# Side-chain swaps in a minibinder against ST18

The target is the ST18 protein of Enterobacteriaceae.

Target sequence: MNNNNGIVKNDSDWLTALDFVKDVKGSPKHLTFHIYQKNAFLHDFGSYWVLYIELNGDFRQVPTDTFIRLCNILAVSKEYKQMGIFQSNKKWYLCQLFNKDNNHRANMSKAIMQHTLASLLDKQFDKLEQASTSDTTMPPTHLFSDIGRIV

Starting binder: MKLEDLKKLGKKIVEELKKMKEEEIFEELNKVNLALIEKAKTKQELDNVKEVIEEMQDDIIDYLEEKS

Co-folded model of the target and the binder:
């Protein structure tokens, strides 16, 4: 059945086909799960899904310098430019829109890239926060370039 | 730019973004965010830009939910 329709409504099988996606729960409208060790959820908006991957810690009160650096990473990175940031209460999320007419392989690749960035951001934000709190007057511009090259 | 002027600009930006295909909105928002950041000259202006970016992102997510 699914193979005869290039788009399978409410069919998120591409997500559960990923080896590192575990503990999938909920309904087709709202699935919660883990991507490796990160909390994540997929919300069905009808015409598309949005995948949210939680970033580490309680970033509700993220310092301005850290927030700005994330914005720069998203704006200059060819691989990540279609991802967004969402803040809700105590948490940050990296989010990305998934069209329902994408094939499963394309969606799997997009989810892998999204998790890759989320993992790199957790590591880089700890490093950038230390630089900001150590009385550094301005972070070097190359820090943003390095993050883009890492991916 | 004063915070109130930035907020007005942010609302106009969101209205323009709503005219785009949904899959393109984040890419364009990220470009606009960078442009706003690059224009800020002081710590206070960066704080103001952060607040407006946060509001635009919330508005875009709310819009995407409303379309569903």
């Amino acid at each position: 059945m699914n193979n005869n329709n290039g788009i399978v409504k409410n069919d998120s099988d591409w997500l559960t086909a990923l080896d590192f996606v575990k503990d999938v729960k909920g309904s087709p409208k709202h699935l919660t799960f883990h991507i490796y060790q990160k909390n994540a959820f997929l919300h069905d908006f009808g015409s598309y899904w949005v995948l949210y991957i939680e970033l580490n810690g309680d970033f509700r009160q993220v310092p301005t310098d850290t927030f700005i650096r994330l914005c720069n990473i998203l704006a200059v990175s060819k691989e990540y430019k279609q991802m967004g940031i969402f803040q809700s209460n105590k948490k940050w999320y990296l989010c990305q829109l998934f069209n329902k007419d994408n094939n499963h392989r394309a969606n799997m690749s997009k989810a892998i890239m999204q998790h890759t960035l989320a993992s790199l951001l957790d590591k880089q934000f700890d490093k950038l926060e230390q630089a900001s709190t150590s009385d550094t007057t301005m972070p070097p511009t190359h820090l943003f370039s390095d993050i883009g090259r890492i991916v | 730019m004063k915070l109130e002027d930035l907020k007005k600009l942010g609302k106009k930006i969101v209205e323009e973004l709503k005219k785009m295909k949904e899959e393109e909105i984040f890419e364009e928002l990220n470009k606009v965010n960078l442009a706003l950041i690059e224009k800020a000259k002081t710590k206070q202006e960066l704080d103001n830009v952060k607040e407006v970016i946060e509001e635009m992102q919330d508005d875009i997510i709310d819009y995407l939910e409303e379309k569903s």

Nothing here is measured: all structures and effects on binding are computed predictions.

Mutant 1. Is the predicted effect of the binder swap Ile61Leu on affinity positive, negative, or null? Prediction: Negative. Either side chain, on the binder's third helix, rests against target Phe86, so this contact does not explain the loss. The starting binder remains the parent sequence, the best design so far and the basis for each comparison.

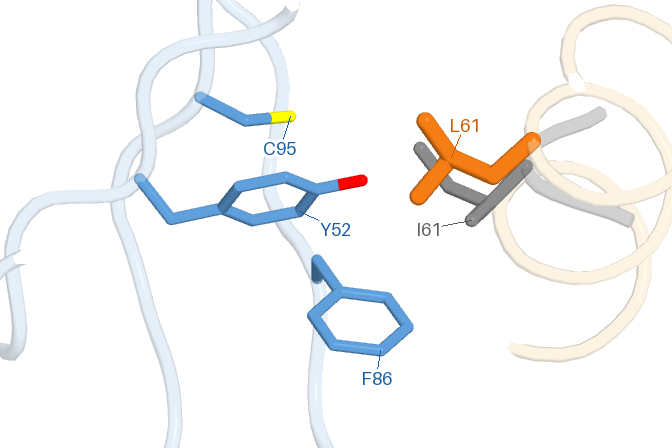
Ile61Leu, old side chain gray and new orange, with target Tyr52, Phe86 and Cys95 in blue. In every panel, a dashed line is a polar contact in that particular model; the description keeps to bonds found in a majority of the models.

Mutant 2. If the binder carried Asn30Met and Ile37Trp, would its modelled binding get stronger? Prediction: No, it would weaken greatly. On the second helix, Asn30 hydrogen-bonds to the target backbone at Lys81 and Met83, while Ile37 touches target Ile68 and Cys71. The mutant cannot be placed reliably; lost hydrogen bonds, added bulk or both could be responsible.

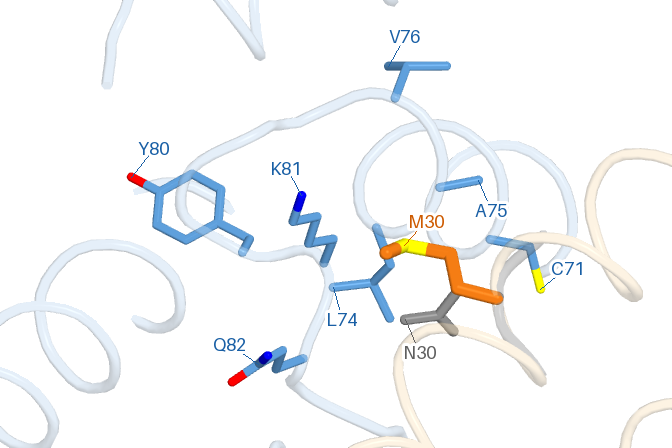
Asn30Met laid onto the parent's pose, near target Leu74, Ala75 and Lys81.

Mutant 3. Does Glu22Gly with Glu54Phe help predicted binding, hurt it, or neither? Prediction: It helps. Glu54 meets target Phe67 and Gln87, whereas phenylalanine nestles among target Phe59, Arg60, Phe67 and Trp92, a largely aromatic pocket that plausibly prefers a ring to a charge. Glycine at loop position 22 mostly lets go of target Tyr48. Both swaps enter the parent sequence, their separate contributions unknown.

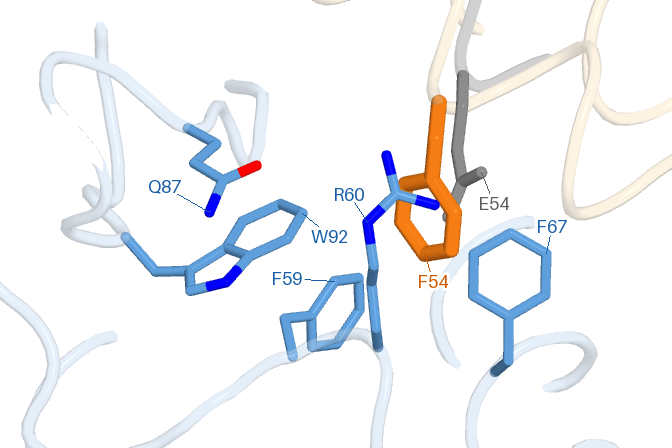
Glu54Phe among target Phe59, Arg60, Phe67, Gln87 and Trp92.

Mutant 4. Assume Phe54Val is introduced. Is binding predicted to drop? Prediction: Yes, it drops. Valine still touches target Phe67 and Trp92 but no longer reaches Phe59 or Arg60, suggesting that this pocket needs a large side chain as well as a nonpolar one.

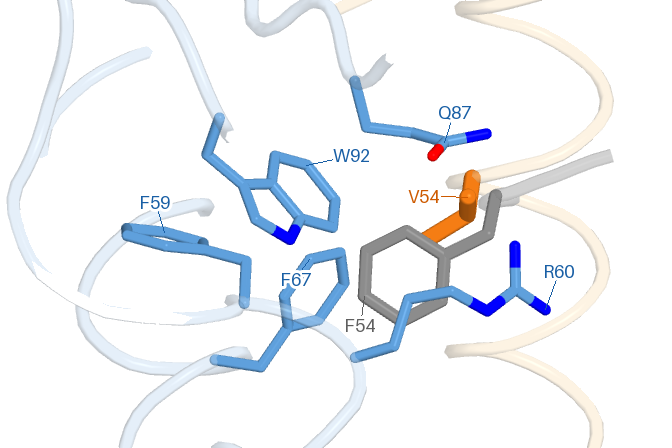
Phe54Val with target Phe59, Arg60, Phe67 and Trp92.

Mutant 5. Do Asn30Val and Asp58Ser weaken or strengthen computed binding? Prediction: They weaken it sharply. No dependable complex emerges. Valine cannot make Asn30's side-chain hydrogen bonds, and serine cannot replace Asp58's salt bridge to target Arg60, so either loss may matter.

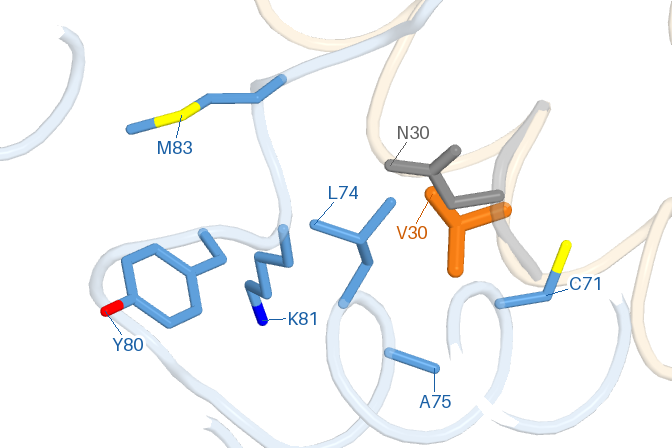
Asn30Val beside target Leu74, Ala75, Lys81 and Met83.

Mutant 6. Is the expected effect of Leu29Gln plus Phe54Met on affinity positive, negative, or null? Prediction: Strongly negative. In the parent sequence, Leu29 lies against target Phe86 and Phe54 occupies the aromatic pocket. The mutant's placement is uncertain, perhaps because one swap makes a greasy contact polar while the other removes a ring.

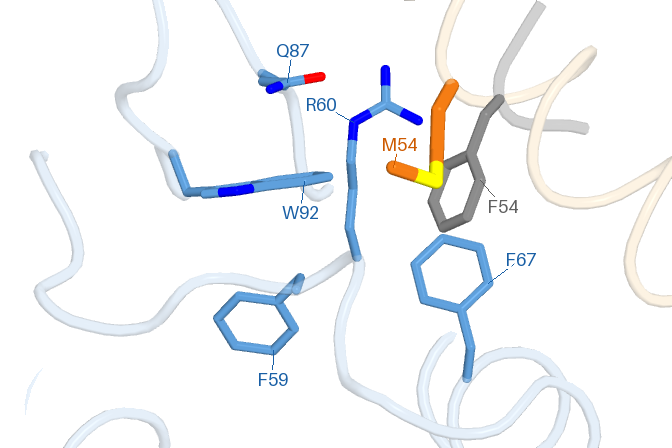
Phe54Met among target Phe59, Arg60, Phe67 and Trp92.

Mutant 7. If the binder carried Phe26Asp, would predicted binding get stronger? Prediction: No, it would become much weaker. Phe26, on the second helix, sits among target Gln82, Met83, Phe86, Cys95, Gln96 and Leu97. The mutant finds no convincing position, probably because aspartate underfills this largely nonpolar site and its charge is costly to bury.

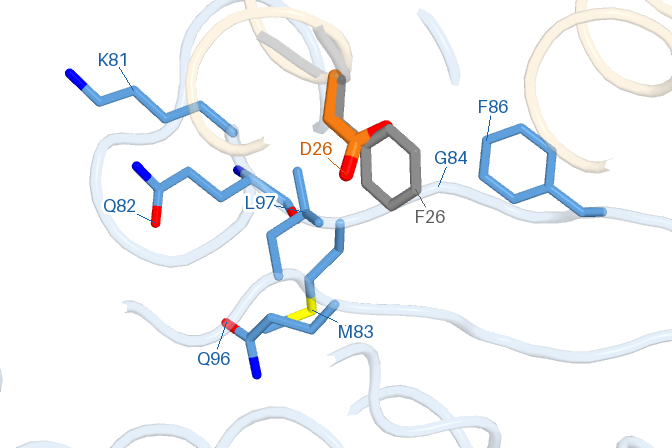
Phe26Asp overlaid on the parent's pose, with target Gln82, Met83, Phe86 and Leu97.

Mutant 8. Does Glu27Gln with Gln57Asn help modelled binding, hurt it, or neither? Prediction: It hurts. Gln27 still touches target Lys81 but, being neutral, gives up the salt bridge. Asn57 trades contact with target Phe86 for a hydrogen bond to the neighboring Ile85 backbone. This mutant alone cannot separate the effects.

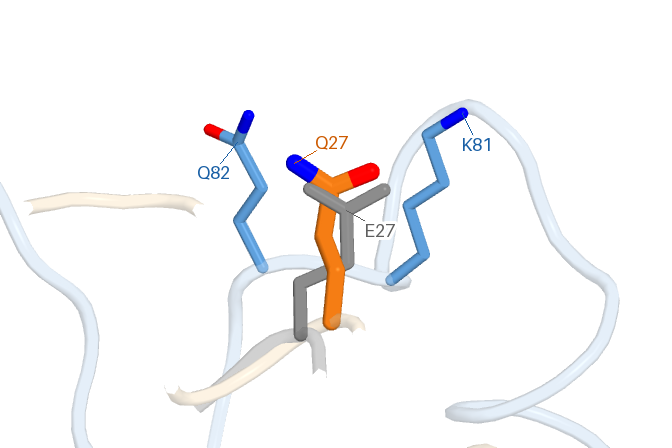
Glu27Gln beside target Lys81 and Gln82.

Mutant 9. Assume Gln57Asn is introduced alone. Is binding predicted to drop? Prediction: No, it rises, and the swap joins the parent sequence. The shorter amide keeps touching target Phe86, and binder Asp47 and Lys50 gain contact with target Thr64, so the helix may seat better. The comparison also implicates Glu27Gln, and probably the lost salt bridge, in mutant 8's decline.

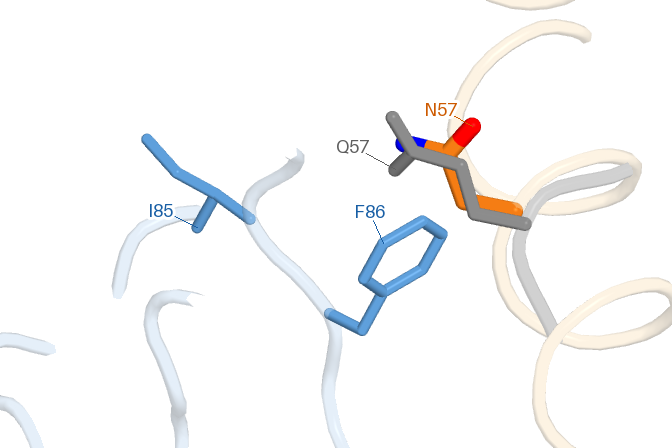
Gln57Asn beside target Ile85 and Phe86.

Mutant 10. Does Lys50Asn weaken or strengthen expected binding? Prediction: It weakens it greatly. Lys50 lies along target Thr64 and Phe67 and hydrogen-bonds to the target backbone at Val62. Asparagine is probably too short to do both jobs, though no trustworthy structure is available to show this.

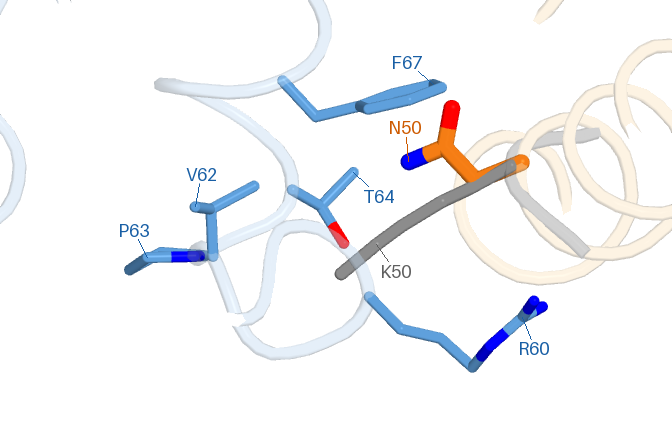
Lys50Asn laid onto the parent's pose, near target Val62, Thr64 and Phe67.

Mutant 11. Is the computed effect of Glu27Lys plus Ile37Val on affinity positive, negative, or null? Prediction: Strongly negative. Lys27 puts a positive charge beside target Lys81, replacing a salt bridge with likely repulsion. The smaller Val37 keeps target Ile68 but exchanges Cys71 for Phe67. Charge reversal is a plausible cause, though valine may share the blame.

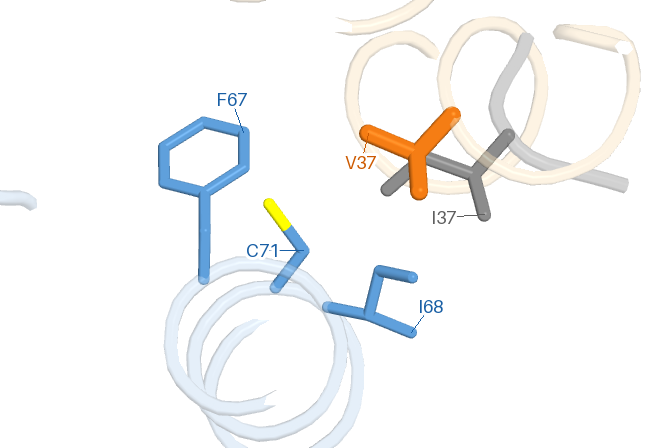
Ile37Val with target Phe67, Ile68 and Cys71.

Mutant 12. If the binder carried Leu46Lys, would its modelled binding get stronger? Prediction: Yes, it would, and Lys46 is carried forward. Both residues lean on target Ile68, lysine presumably using its hydrocarbon stem while its charged tip stays in water. No new contact accounts for the gain.

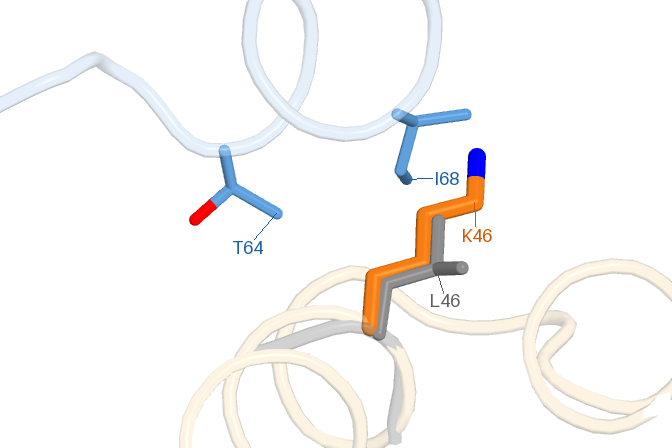
Leu46Lys beside target Thr64 and Ile68.

Mutant 13. Do Asn30Phe, Lys46Ala, Glu55Phe and Leu64Phe together help predicted binding, hurt it, or neither? Prediction: They hurt badly. The swaps remove Asn30's hydrogen-bonding amide, shorten the side chain on target Ile68 and enlarge the one on target Phe45; Glu55 has no lasting target contact to lose. With the complex unresolved, no single swap can be blamed.

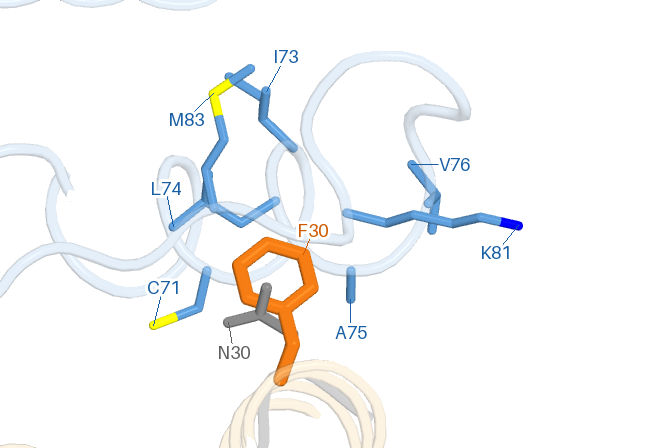
Asn30Phe overlaid on the parent's pose, with target Leu74, Ala75, Lys81 and Met83.

Mutant 14. Assume Ile61Leu is introduced into the current parent sequence. Is binding predicted to drop? Prediction: No, it stays about level, and Ile61 is retained. Both isomers touch target Tyr52 and Phe86. The contrast with mutant 1 suggests that a swap's effect depends on the surrounding sequence.

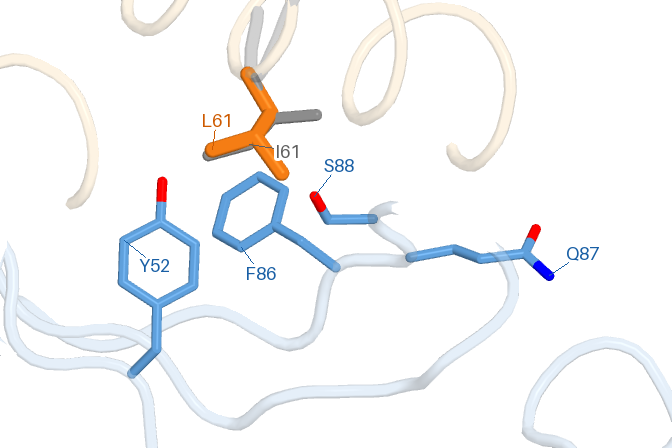
Ile61Leu near target Tyr52, Phe86 and Ser88.

Mutant 15. Does Asn30Ile weaken or strengthen computed binding? Prediction: It weakens it severely. This swap alone is enough to leave the binder without a credible placement. Isoleucine could in principle still touch target Leu74 and Ala75, but its side chain cannot hydrogen-bond to the target backbone at Lys81 and Met83, the likely reason for the loss.

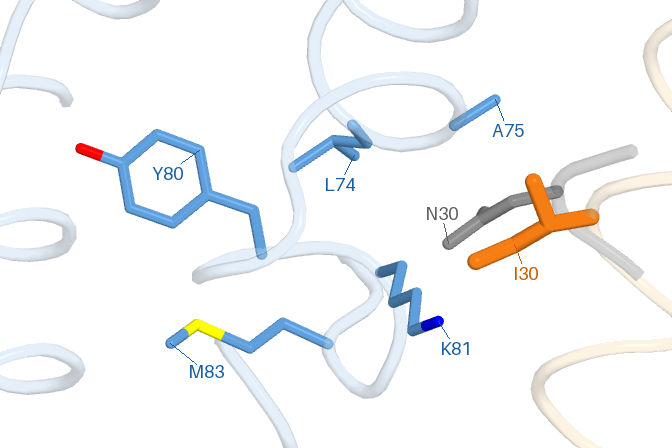
Asn30Ile beside target Leu74, Ala75, Lys81 and Met83.

Mutant 16. Is the predicted effect of Asn30Phe plus Leu64Phe on affinity positive, negative, or null? Prediction: Strongly negative. The bound arrangement is again uncertain. Losing Asn30's hydrogen bonds could suffice, so this says little about whether Phe64 suits target Phe45.

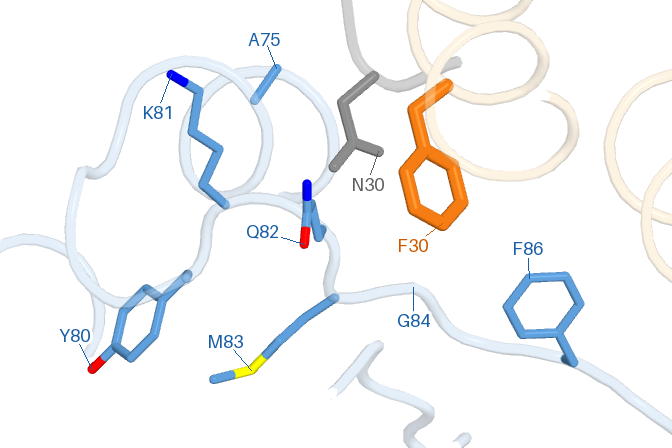
Asn30Phe among target Ala75, Lys81, Gln82 and Met83.

Mutant 17. If the binder carried Glu23Asp, Glu24Ser, Phe54Trp and Ile61Trp, would expected binding get stronger? Prediction: Yes, it would, and all four enter the parent sequence. Trp54 keeps the pocket contacts and adds target Ile85. Trp61 keeps target Tyr52 and Phe86, reaches Tyr93 and hydrogen-bonds to Ser88. In the binder's loop, Asp23 leaves target Asn99 and makes a backbone hydrogen bond with target Gln82, while Ser24 only grazes the surface. The larger rings may fill their sites better, but no swap is tested alone.

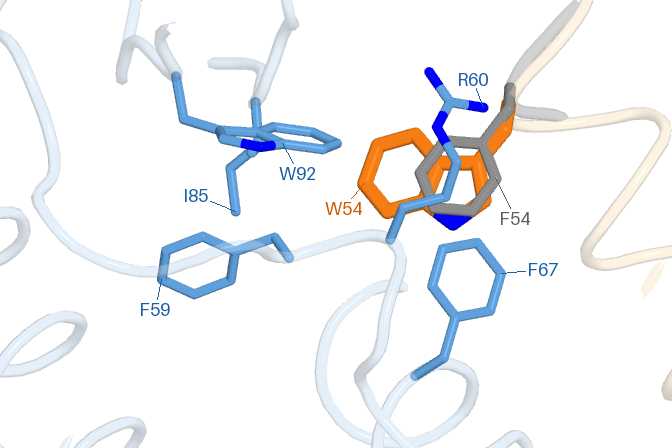
Phe54Trp among target Phe59, Arg60, Phe67, Ile85 and Trp92.

Mutant 18. Does Trp61Tyr help modelled binding, hurt it, or neither? Prediction: Neither, so Trp61 stays. Tyrosine still meets target Tyr52, Phe86 and Ser88, without the Tyr93 contact or the Ser88 hydrogen bond, which suggests that those extras are dispensable.

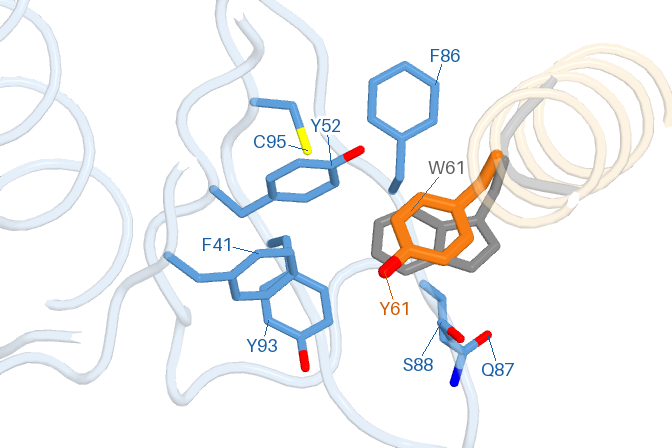
Trp61Tyr with target Tyr52, Phe86, Ser88 and Tyr93.

The best design overall is mutant 17, predicted to bind far better than the starting binder, with a confidently modelled interface. Relative to the start, it carries Glu22Gly, Glu23Asp, Glu24Ser, Leu46Lys, Glu54Trp, Gln57Asn and Ile61Trp.

Final binder: MKLEDLKKLGKKIVEELKKMKGDSIFEELNKVNLALIEKAKTKQEKDNVKEVIWEMNDDIWDYLEEKS

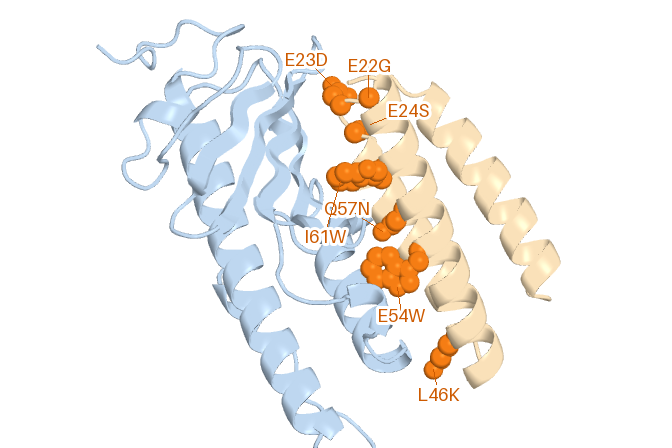
The final complex, target pale blue and binder pale orange, with side chains that differ from the start as orange spheres.

On the binder's second helix, the predictions favor a phenylalanine at 26 in the site around target Met83 and Phe86, a negative charge at 27 facing target Lys81, and an asparagine at 30 to hydrogen-bond with the target backbone. On the third helix, they favor lysines at 46 and 50, a large aromatic at 54 among target Phe59, Phe67 and Trp92, and the shorter amide, asparagine, at 57. Position 61 accepts tryptophan or tyrosine about equally.

The predictions argue against aspartate at 26, a neutral or positive residue at 27, nonpolar replacements at 30, and short side chains at 50 or 54. This target appears to reward filling its aromatic pockets, provided the polar contacts at binder positions 27, 30 and 50 are preserved.